Student: The target is a DUF1476 family protein from Phyllobacteriaceae, with this sequence: MDIQEIELATRGQVNARRNYIMGLWAGRMIGVEARRLPQYVVTVMQSDYEEPGPGDVVRKISRDLVAHGIDLGEAEILRQLKAVERNVRAELLATD

The starting minibinder has this sequence: SKEALETLIEALIIHIINLFFAIEAFKERASLLAHRHNNSSSKKQKKKLKHQFNETMKKVHAHEKELSETLAQLEAAEVALAN

Structure prediction before any mutation:
Amino acid sequence: MDIQEIELATRGQVNARRNYIMGLWAGRMIGVEARRLPQYVVTVMQSDYEEPGPGDVVRKISRDLVAHGIDLGEAEILRQLKAVERNVRAELLATD
Amino acid sequence: SKEALETLIEALIIHIINLFFAIEAFKERASLLAHRHNNSSSKKQKKKLKHQFNETMKKVHAHEKELSETLAQLEAAEVALAN
């Protein structure tokens, strides 16, 4: 299996898990209570689905943070997203 | 009742999350099938891969339709709970 096939076989799972984890991270930061956290996560995952590309997830989270008085900035949110993506990819490759 | 609506909302949310994961899994399979199709030199293998790709895309579209319907059900349940 070449490098292209490995990337194709894992890319969607990495993206979906990344967005799920980013939703948890942002929801906790803005103080969403635990039982409502999955509802918030859906809004984050939906943002990537309806408007493709990681930029829409970053913008969605940035707007929510600003609305709750948190000034983290899109560059920092993107940095977190890339770190989560790396960790998810490593976990998927290690368990397979 | 309010309790019934809350239970329904929780179930819908879980279902939506599972649909997001399932859709991505089928899209991955479709992408792999397309790649293998384009790299195959066998006409018989290309035909088989094209059929598998088409069947996989039918599952993607069916799940995307269910996602849209489930999201609509969630919105309606949330409005009902707020009233």
């Amino acid at each position: 299996m070449d490098i292209q096939e490995i990337e194709l076989a894992t890319r969607g799972q990495v993206n979906a898990r990344r967005n799920y984890i980013m939703g948890l991270w942002a929801g906790r930061m803005i103080g969403v209570e635990a039982r409502r956290l999955p509802q918030y996560v859906v809004t984050v995952m939906q943002s990537d689905y309806e408007e493709p590309g990681p930029g829409d997830v970053v913008r969605k989270i940035s707007r929510d943070l600003v609305a709750h008085g948190i000034d983290l900035g899109e560059a920092e949110i993107l940095r977190q997203l890339k770190a989560v993506e790396r960790n998810v990819r490593a976990e998927l490759l290690a368990t397979d | 009742s309010k309790e019934a609506l809350e239970t329904l909302i929780e179930a819908l949310i879980i279902h939506i999350i599972n649909l997001f994961f399932a859709i991505e899994a089928f899209k991955e399979r479709a992408s792999l099938l397309a790649h293998r199709h384009n790299n195959s030199s066998s006409k018989k293998q290309k035909k088989k891969l094209k059929h598998q790709f088409n069947e996989t895309m039918k599952k993607v579209h069916a799940h995307e339709k269910e996602l849209s319907e489930t999201l609509a059900q969630l919105e309606a349940a949330e409005v009902a709970l707020a009233n």

Tutor: The structures are modeled, and every effect on binding is a prediction drawn from them rather than a measurement.

Student: In the first trial, will the binder replacements Glu28 to Gln and Glu75 to Arg let it engage the target more strongly?

Tutor: Yes, more strongly by prediction, so this becomes the reference, the design to beat. On the binder's first helix, Glu28 hydrogen-bonds to the backbone of target Gln13 and Gly12. Gln28 bonds to the backbone of target Leu8 and Gly12 and also touches Ala9 and Arg11. Binder position 75, on the second helix, makes no steady contact with either side chain. That suggests position 28 matters, but the replacements are not tested separately.

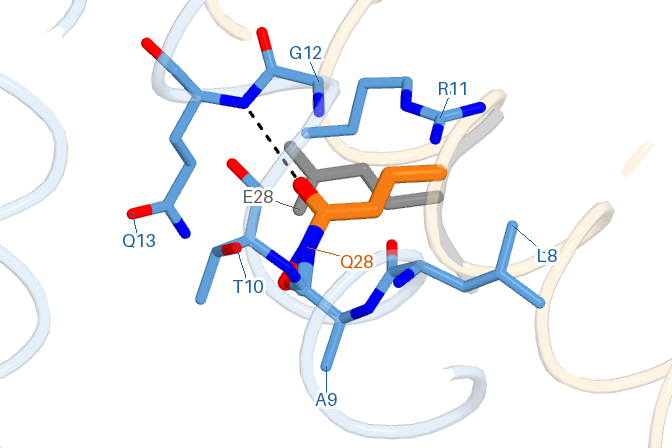
Binder Glu28 to Gln, with the old side chain gray, the new one orange and target Leu8 through Gln13 blue. The close-ups each come from a single predicted structure, whose polar contacts are dashed; some don't hold up in repeat predictions, and the text doesn't count them.

Student: Does Ile16 to Asn make this a better binder?

Tutor: No, it is predicted to be a far worse one, so Ile16 stays. Both side chains reach from the first helix to target Val42, but a polar amide probably suits that hydrophobic surface poorly. Binder Glu64 also loses its hydrogen bond to target Tyr49.

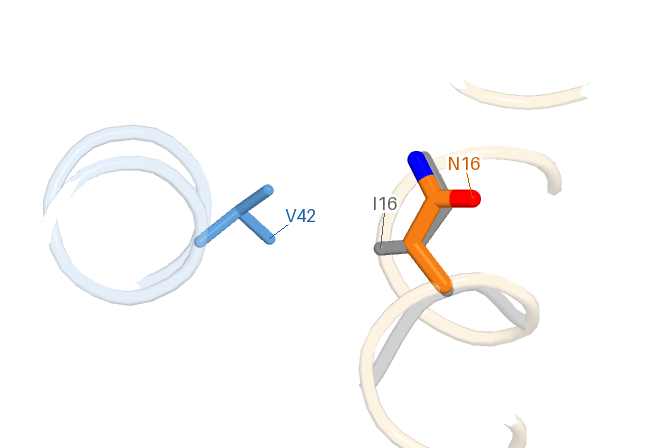
Binder Ile16 to Asn, beside target Val42.

Student: Would Ile13 to Ser disrupt binding to the target?

Tutor: No, it greatly enhances predicted binding and joins the reference. Ile13, on the first helix, rests against target Pro38, Gln39 and Val42, and serine keeps only Pro38 and Gln39. Meanwhile binder Glu3 and Glu6 gain salt bridges to target Arg35 and Arg36 respectively, and binder Thr7 gains a hydrogen bond to target Arg35. The smaller side chain may let this end of the helix settle closer.

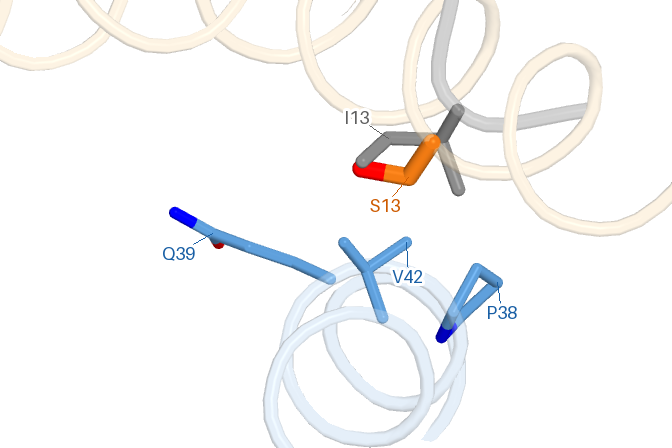
Binder Ile13 to Ser, with target Pro38, Gln39 and Val42.

Student: Does the binder's Arg36 to Tyr reduce its affinity?

Tutor: No, predicted affinity seems steady, and the reference stands. This first-helix position trades a salt bridge with target Glu5 for packing against it, while binder Glu24 and His35 lose touch with target Ala16 and Gln4 respectively. The salt bridge appears replaceable.

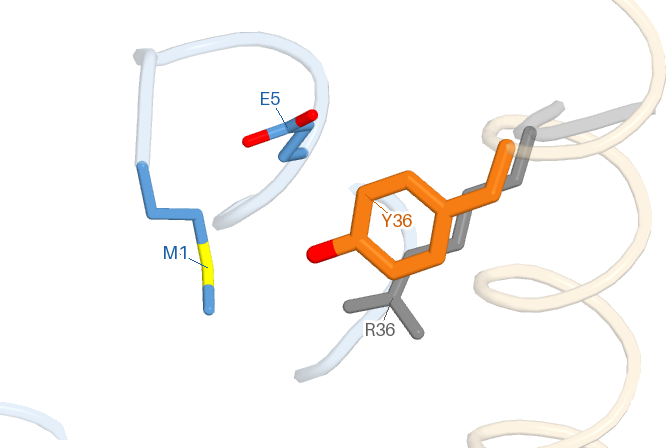
Binder Arg36 to Tyr, with target Met1 and Glu5.

Student: Will Leu67 to Phe let the binder engage more strongly?

Tutor: No, about as strongly in the model, so Leu67 remains. Leucine leans from the second helix onto target Tyr49, whereas phenylalanine finds no lasting contact. Binder Glu64 also loses its hydrogen bond to that tyrosine, so neither interaction looks essential.

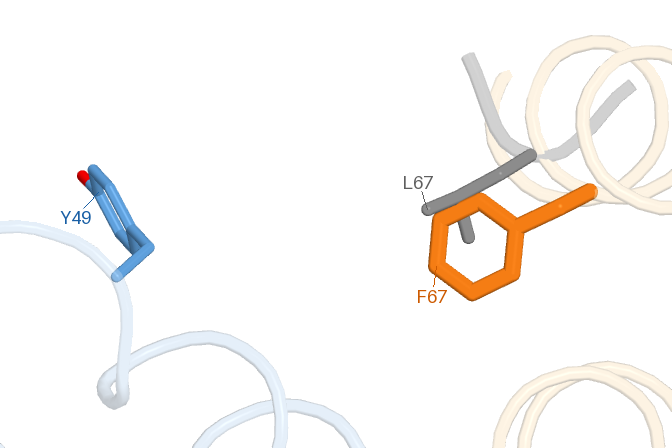
Binder Leu67 to Phe, with target Tyr49.

Student: Do Glu3 to Asp and Ile14 to Thr together make a better binder?

Tutor: No, the prediction is about the same, and neither is kept. On the first helix, Asp3 preserves the salt bridge to target Arg35 despite being shorter, while Thr14 only grazes target Pro38, where isoleucine packs. Binder Gln28 gains a hydrogen bond to the backbone of target Gln13. Small opposing effects could be hidden in the pair.

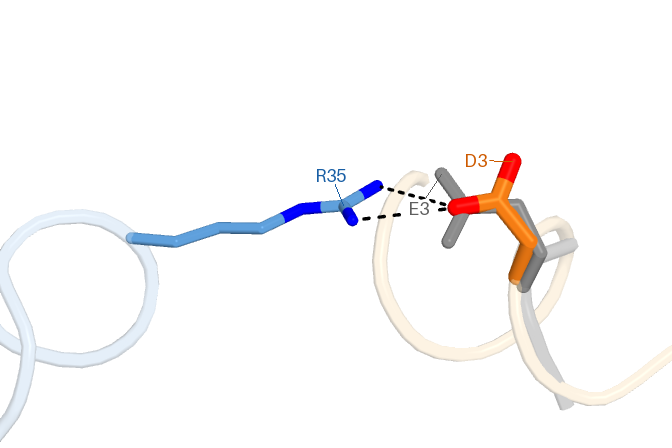
Binder Glu3 to Asp, beside target Arg35.

Student: Would Ile17 to Asn in the binder disrupt binding?

Tutor: Yes, predicted binding is severely disrupted, and Ile17 stays. From the first helix, isoleucine nestles among target Tyr20, Pro38, Val41, Val42 and Met45. With asparagine the binder cannot be placed reliably, so there are no new contacts to describe. Presumably this hydrophobic patch cannot repay an amide for the hydrogen bonds it gives up with water.

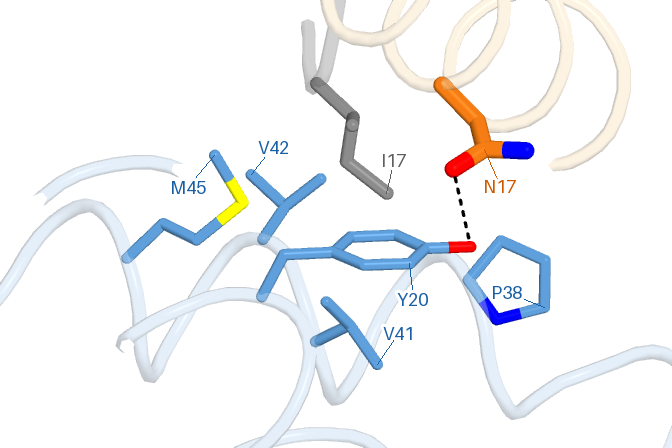
Binder Ile17 to Asn, with target Tyr20, Pro38, Val41, Val42 and Met45.

Student: Does His35 to Asn reduce the binder's affinity?

Tutor: No, computed affinity seems steady, and the reference is unchanged. Histidine, late in the first helix, lies against target Gln4, Glu5 and Leu8, while asparagine holds no consistent contact. That packing apparently contributes little.

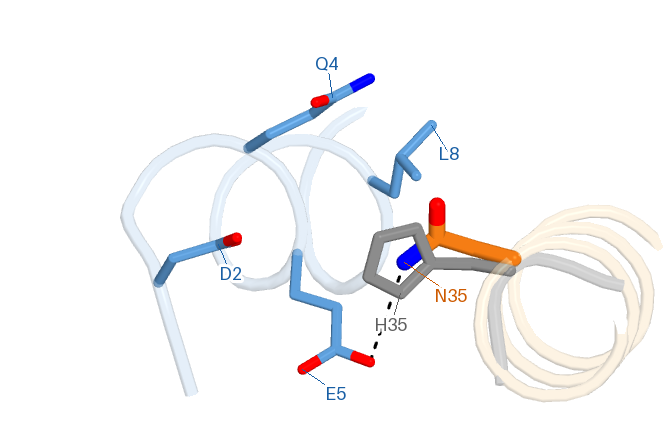
Binder His35 to Asn, with target Asp2, Gln4, Glu5 and Leu8.

Student: Will Glu24 to Asp give the binder a stronger hold?

Tutor: No, it is expected to hold about as strongly, so Glu24 remains. Glutamate, on the first helix, touches target Ala16. Aspartate keeps that contact, hydrogen-bonds to the same residue's backbone and also touches target Gly12. The cost of shedding water from the carboxylate may offset the added bond.

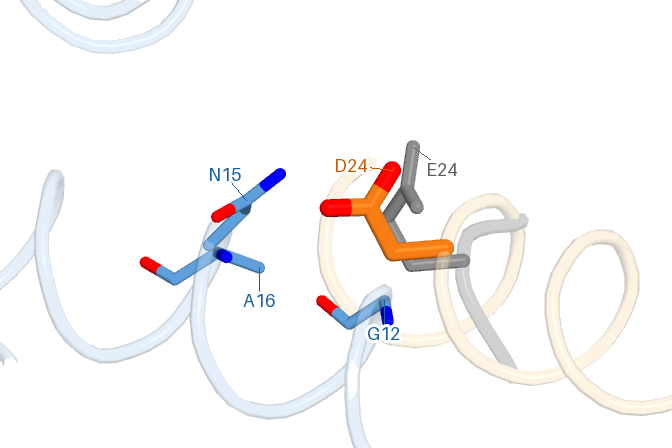
Binder Glu24 to Asp, with target Gly12, Asn15 and Ala16.

Student: Does Glu78 to Gln make this a better binder?

Tutor: No, it is essentially no different in the model, and it is not kept. Acid and amide both hydrogen-bond from the second helix to target Gln39, so the charge seems unnecessary. A new contact between binder Gln28 and target Thr10 brings no evident benefit.

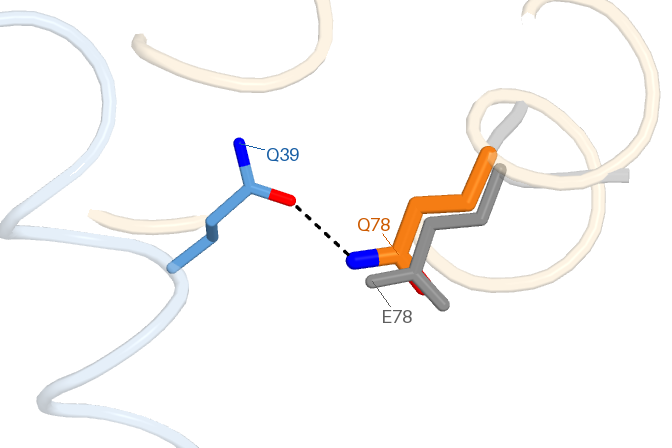
Binder Glu78 to Gln, beside target Gln39.

Student: Would Lys27 to Gln with Glu64 to Pro disrupt binding?

Tutor: Yes, predicted binding suffers, so both are dropped. Binder Lys27, on the first helix, brushes target Tyr49, and glutamine loses that touch. On the second helix, proline leaves only a glancing contact where Glu64 hydrogen-bonds to the same tyrosine. Binder Gln28 gains a bond to the backbone of target Leu8. Since the Glu64 bond vanishes harmlessly with Leu67 to Phe, proline's tendency to break helices is a likelier cause, though neither replacement is isolated.

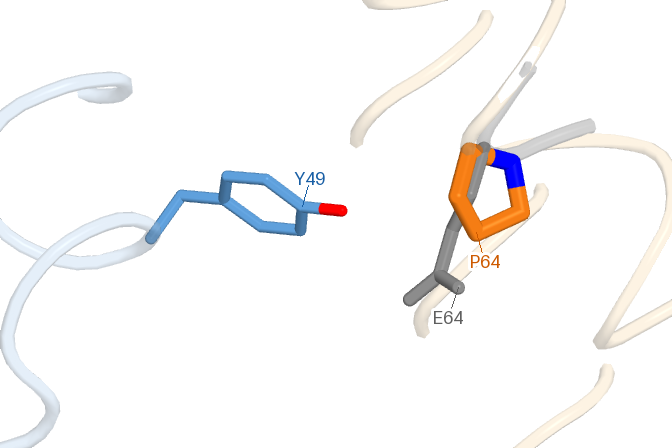
Binder Glu64 to Pro, with target Tyr49.

Student: Does Gln28 to Asp reduce the binder's affinity?

Tutor: No, predicted affinity increases, and Asp28 enters the reference. In the outgoing reference, Gln28 touches target Ala9 and Gln13, bonding to the former's backbone and the latter's side chain. Aspartate lies against target Ala9, Thr10 and Gly12, keeps the Gln13 bond, and bonds to the backbone of Gly12 and Gln13. Binder Ser31 also meets target Leu8. Carboxylates suit backbone NH groups, but the starting glutamate has one too, so the shorter reach probably matters.

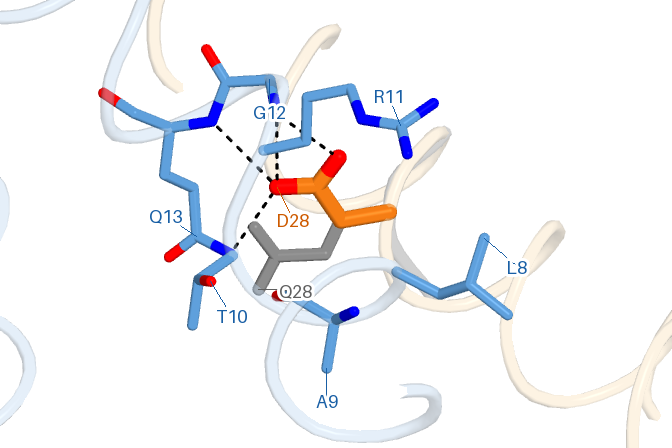
Binder Gln28 to Asp, with target Leu8 through Gln13.

Student: Will Leu71 to Ile let the binder engage more strongly?

Tutor: No, about as strongly by prediction, so Leu71 stays. Leucine sits against target Gln46 from the second helix, and the differently branched isoleucine hardly reaches it. This contact appears minor.

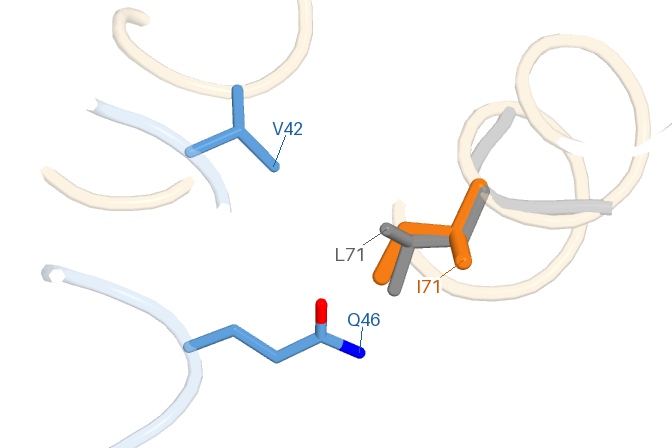
Binder Leu71 to Ile, with target Val42 and Gln46.

Student: Do Thr7 to Ser and His15 to Lys improve the binder?

Tutor: No, the modeled result is much the same, and neither is carried forward. Both are on the first helix. Serine retains a hydroxyl and with it the hydrogen bond to target Arg35, while neither histidine nor lysine steadily meets the target.

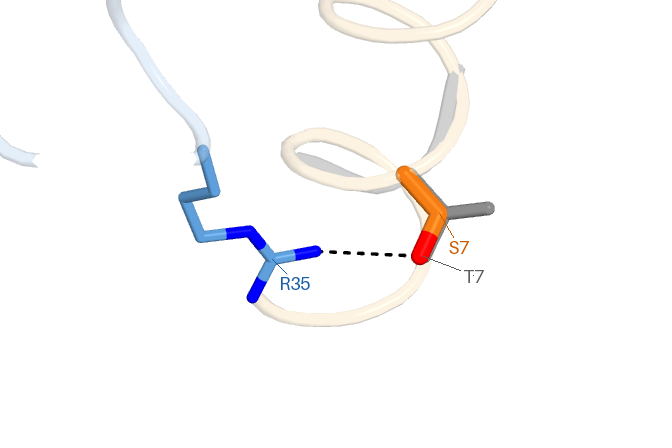
Binder Thr7 to Ser, beside target Arg35.

Student: Would Ile16 to Phe in the binder disrupt binding?

Tutor: No, predicted binding looks undisturbed, and the reference stands. Phenylalanine keeps the contact with target Val42 and adds Gln46. Binder Phe20 shifts from target Gln46 to Ala16, binder Glu10 and Leu32 pick up target Arg35 and Ala9 respectively, and binder Glu64 and Leu67 let go of target Tyr49. Set beside the asparagine trial, this suggests position 16 needs hydrophobicity more than an exact shape.

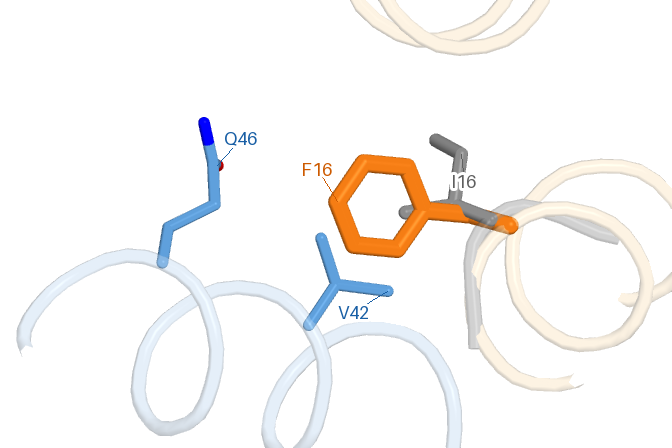
Binder Ile16 to Phe, with target Val42 and Gln46.

Student: Does Glu24 to Leu lower the binder's affinity?

Tutor: No, computed affinity seems steady, and Glu24 remains. Leucine keeps glutamate's current contacts with target Gly12 and Ala16 and adds Tyr49. Binder Glu10 and Leu32 again pick up target Arg35 and Ala9, while binder Leu71 leaves target Gln46. With glutamate, aspartate and leucine all comparable, this position looks tolerant.

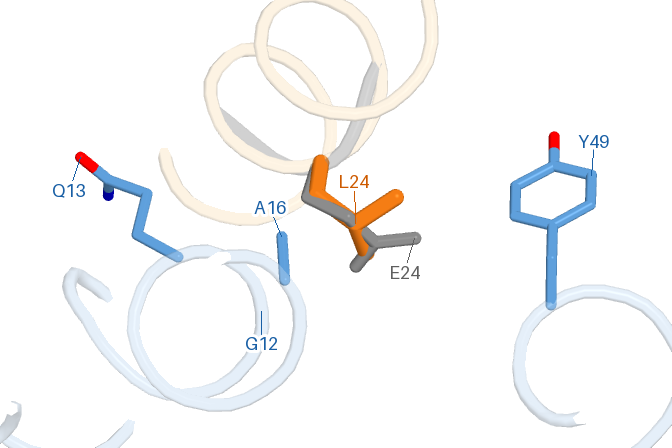
Binder Glu24 to Leu, with target Gly12, Gln13, Ala16 and Tyr49.

Student: Do Glu3 to Met and Leu74 to Met make a better binder?

Tutor: No, it is predicted to be no different, so neither is kept. Met3 gives up the salt bridge and only skims target Arg35, while position 74, on the second helix, grazes target Val42 either way. Binder Glu6 loses its bridge to target Arg36, and binder Leu71 its contact with target Gln46. Binder Glu10 now lies against target Arg35, which may compensate.

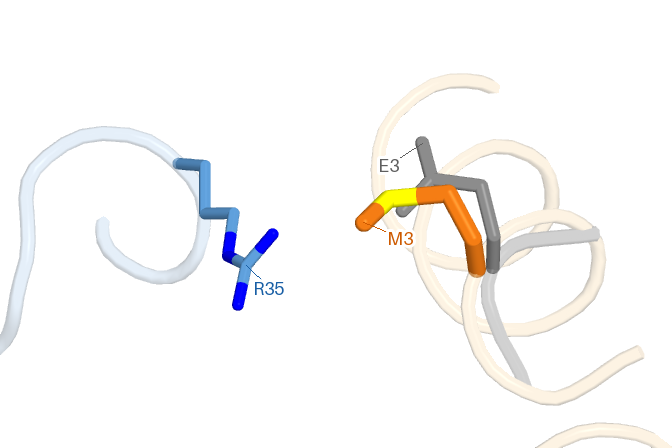
Binder Glu3 to Met, with target Arg35.

Student: Will Leu74 to Val let the binder engage more strongly?

Tutor: No, about as strongly in the model, and Leu74 stays. A faint touch on target Val42 gives way to one on Gln39. Binder Glu10 and Leu32 gain contacts with target Arg35 and Ala9, and binder Glu6 loses its bridge to target Arg36. Position 74 seems peripheral.

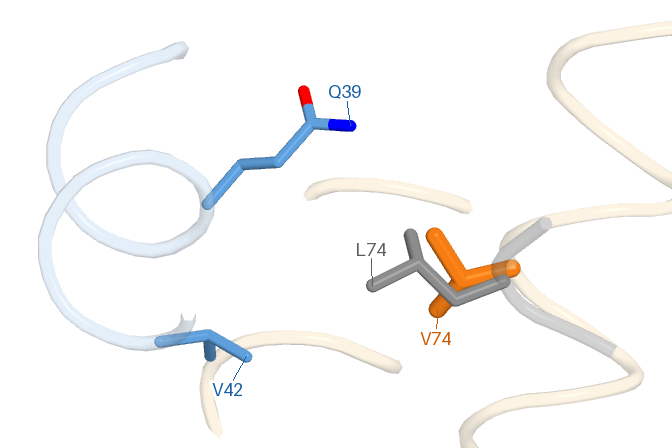
Binder Leu74 to Val, with target Gln39 and Val42.

Student: Which design is best overall?

Tutor: The one carrying Ile13 to Ser, Glu28 to Asp and Glu75 to Arg, which is predicted to bind far better than the start. Its Arg75 hydrogen-bonds to target Gln46, though no trial isolates that contribution. Its sequence is: SKEALETLIEALSIHIINLFFAIEAFKDRASLLAHRHNNSSSKKQKKKLKHQFNETMKKVHAHEKELSETLAQLRAAEVALAN

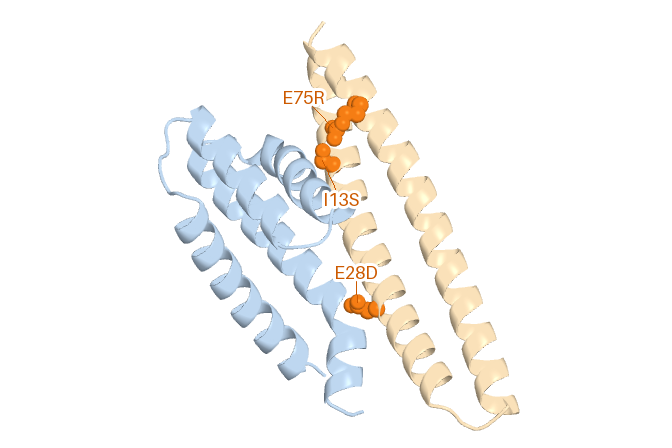
The whole final complex, with the target pale blue, the binder pale orange and side chains that differ from the start as orange spheres.

Student: What does this target want from a binder?

Tutor: The predictions favor an interface carried mainly by the first helix, with hydrophobic residues at binder positions 16 and 17 covering the patch around target Val42. Binder Phe20 and Phe21 extend that packing over target Met45, though neither is varied. They also favor a small residue, serine, at binder position 13, and aspartate at 28 against the backbone of target Gly12 and Gln13. Acidic and hydroxyl side chains early in the helix complement target Arg35 and Arg36, although individual salt bridges appear dispensable.

Binder positions 24, 35, 36, 67, 71, 74 and 78 accept the replacements tried without predicted gain. The things to avoid are a polar residue such as asparagine at 16 or 17, isoleucine's bulk at 13, and probably proline within the second helix.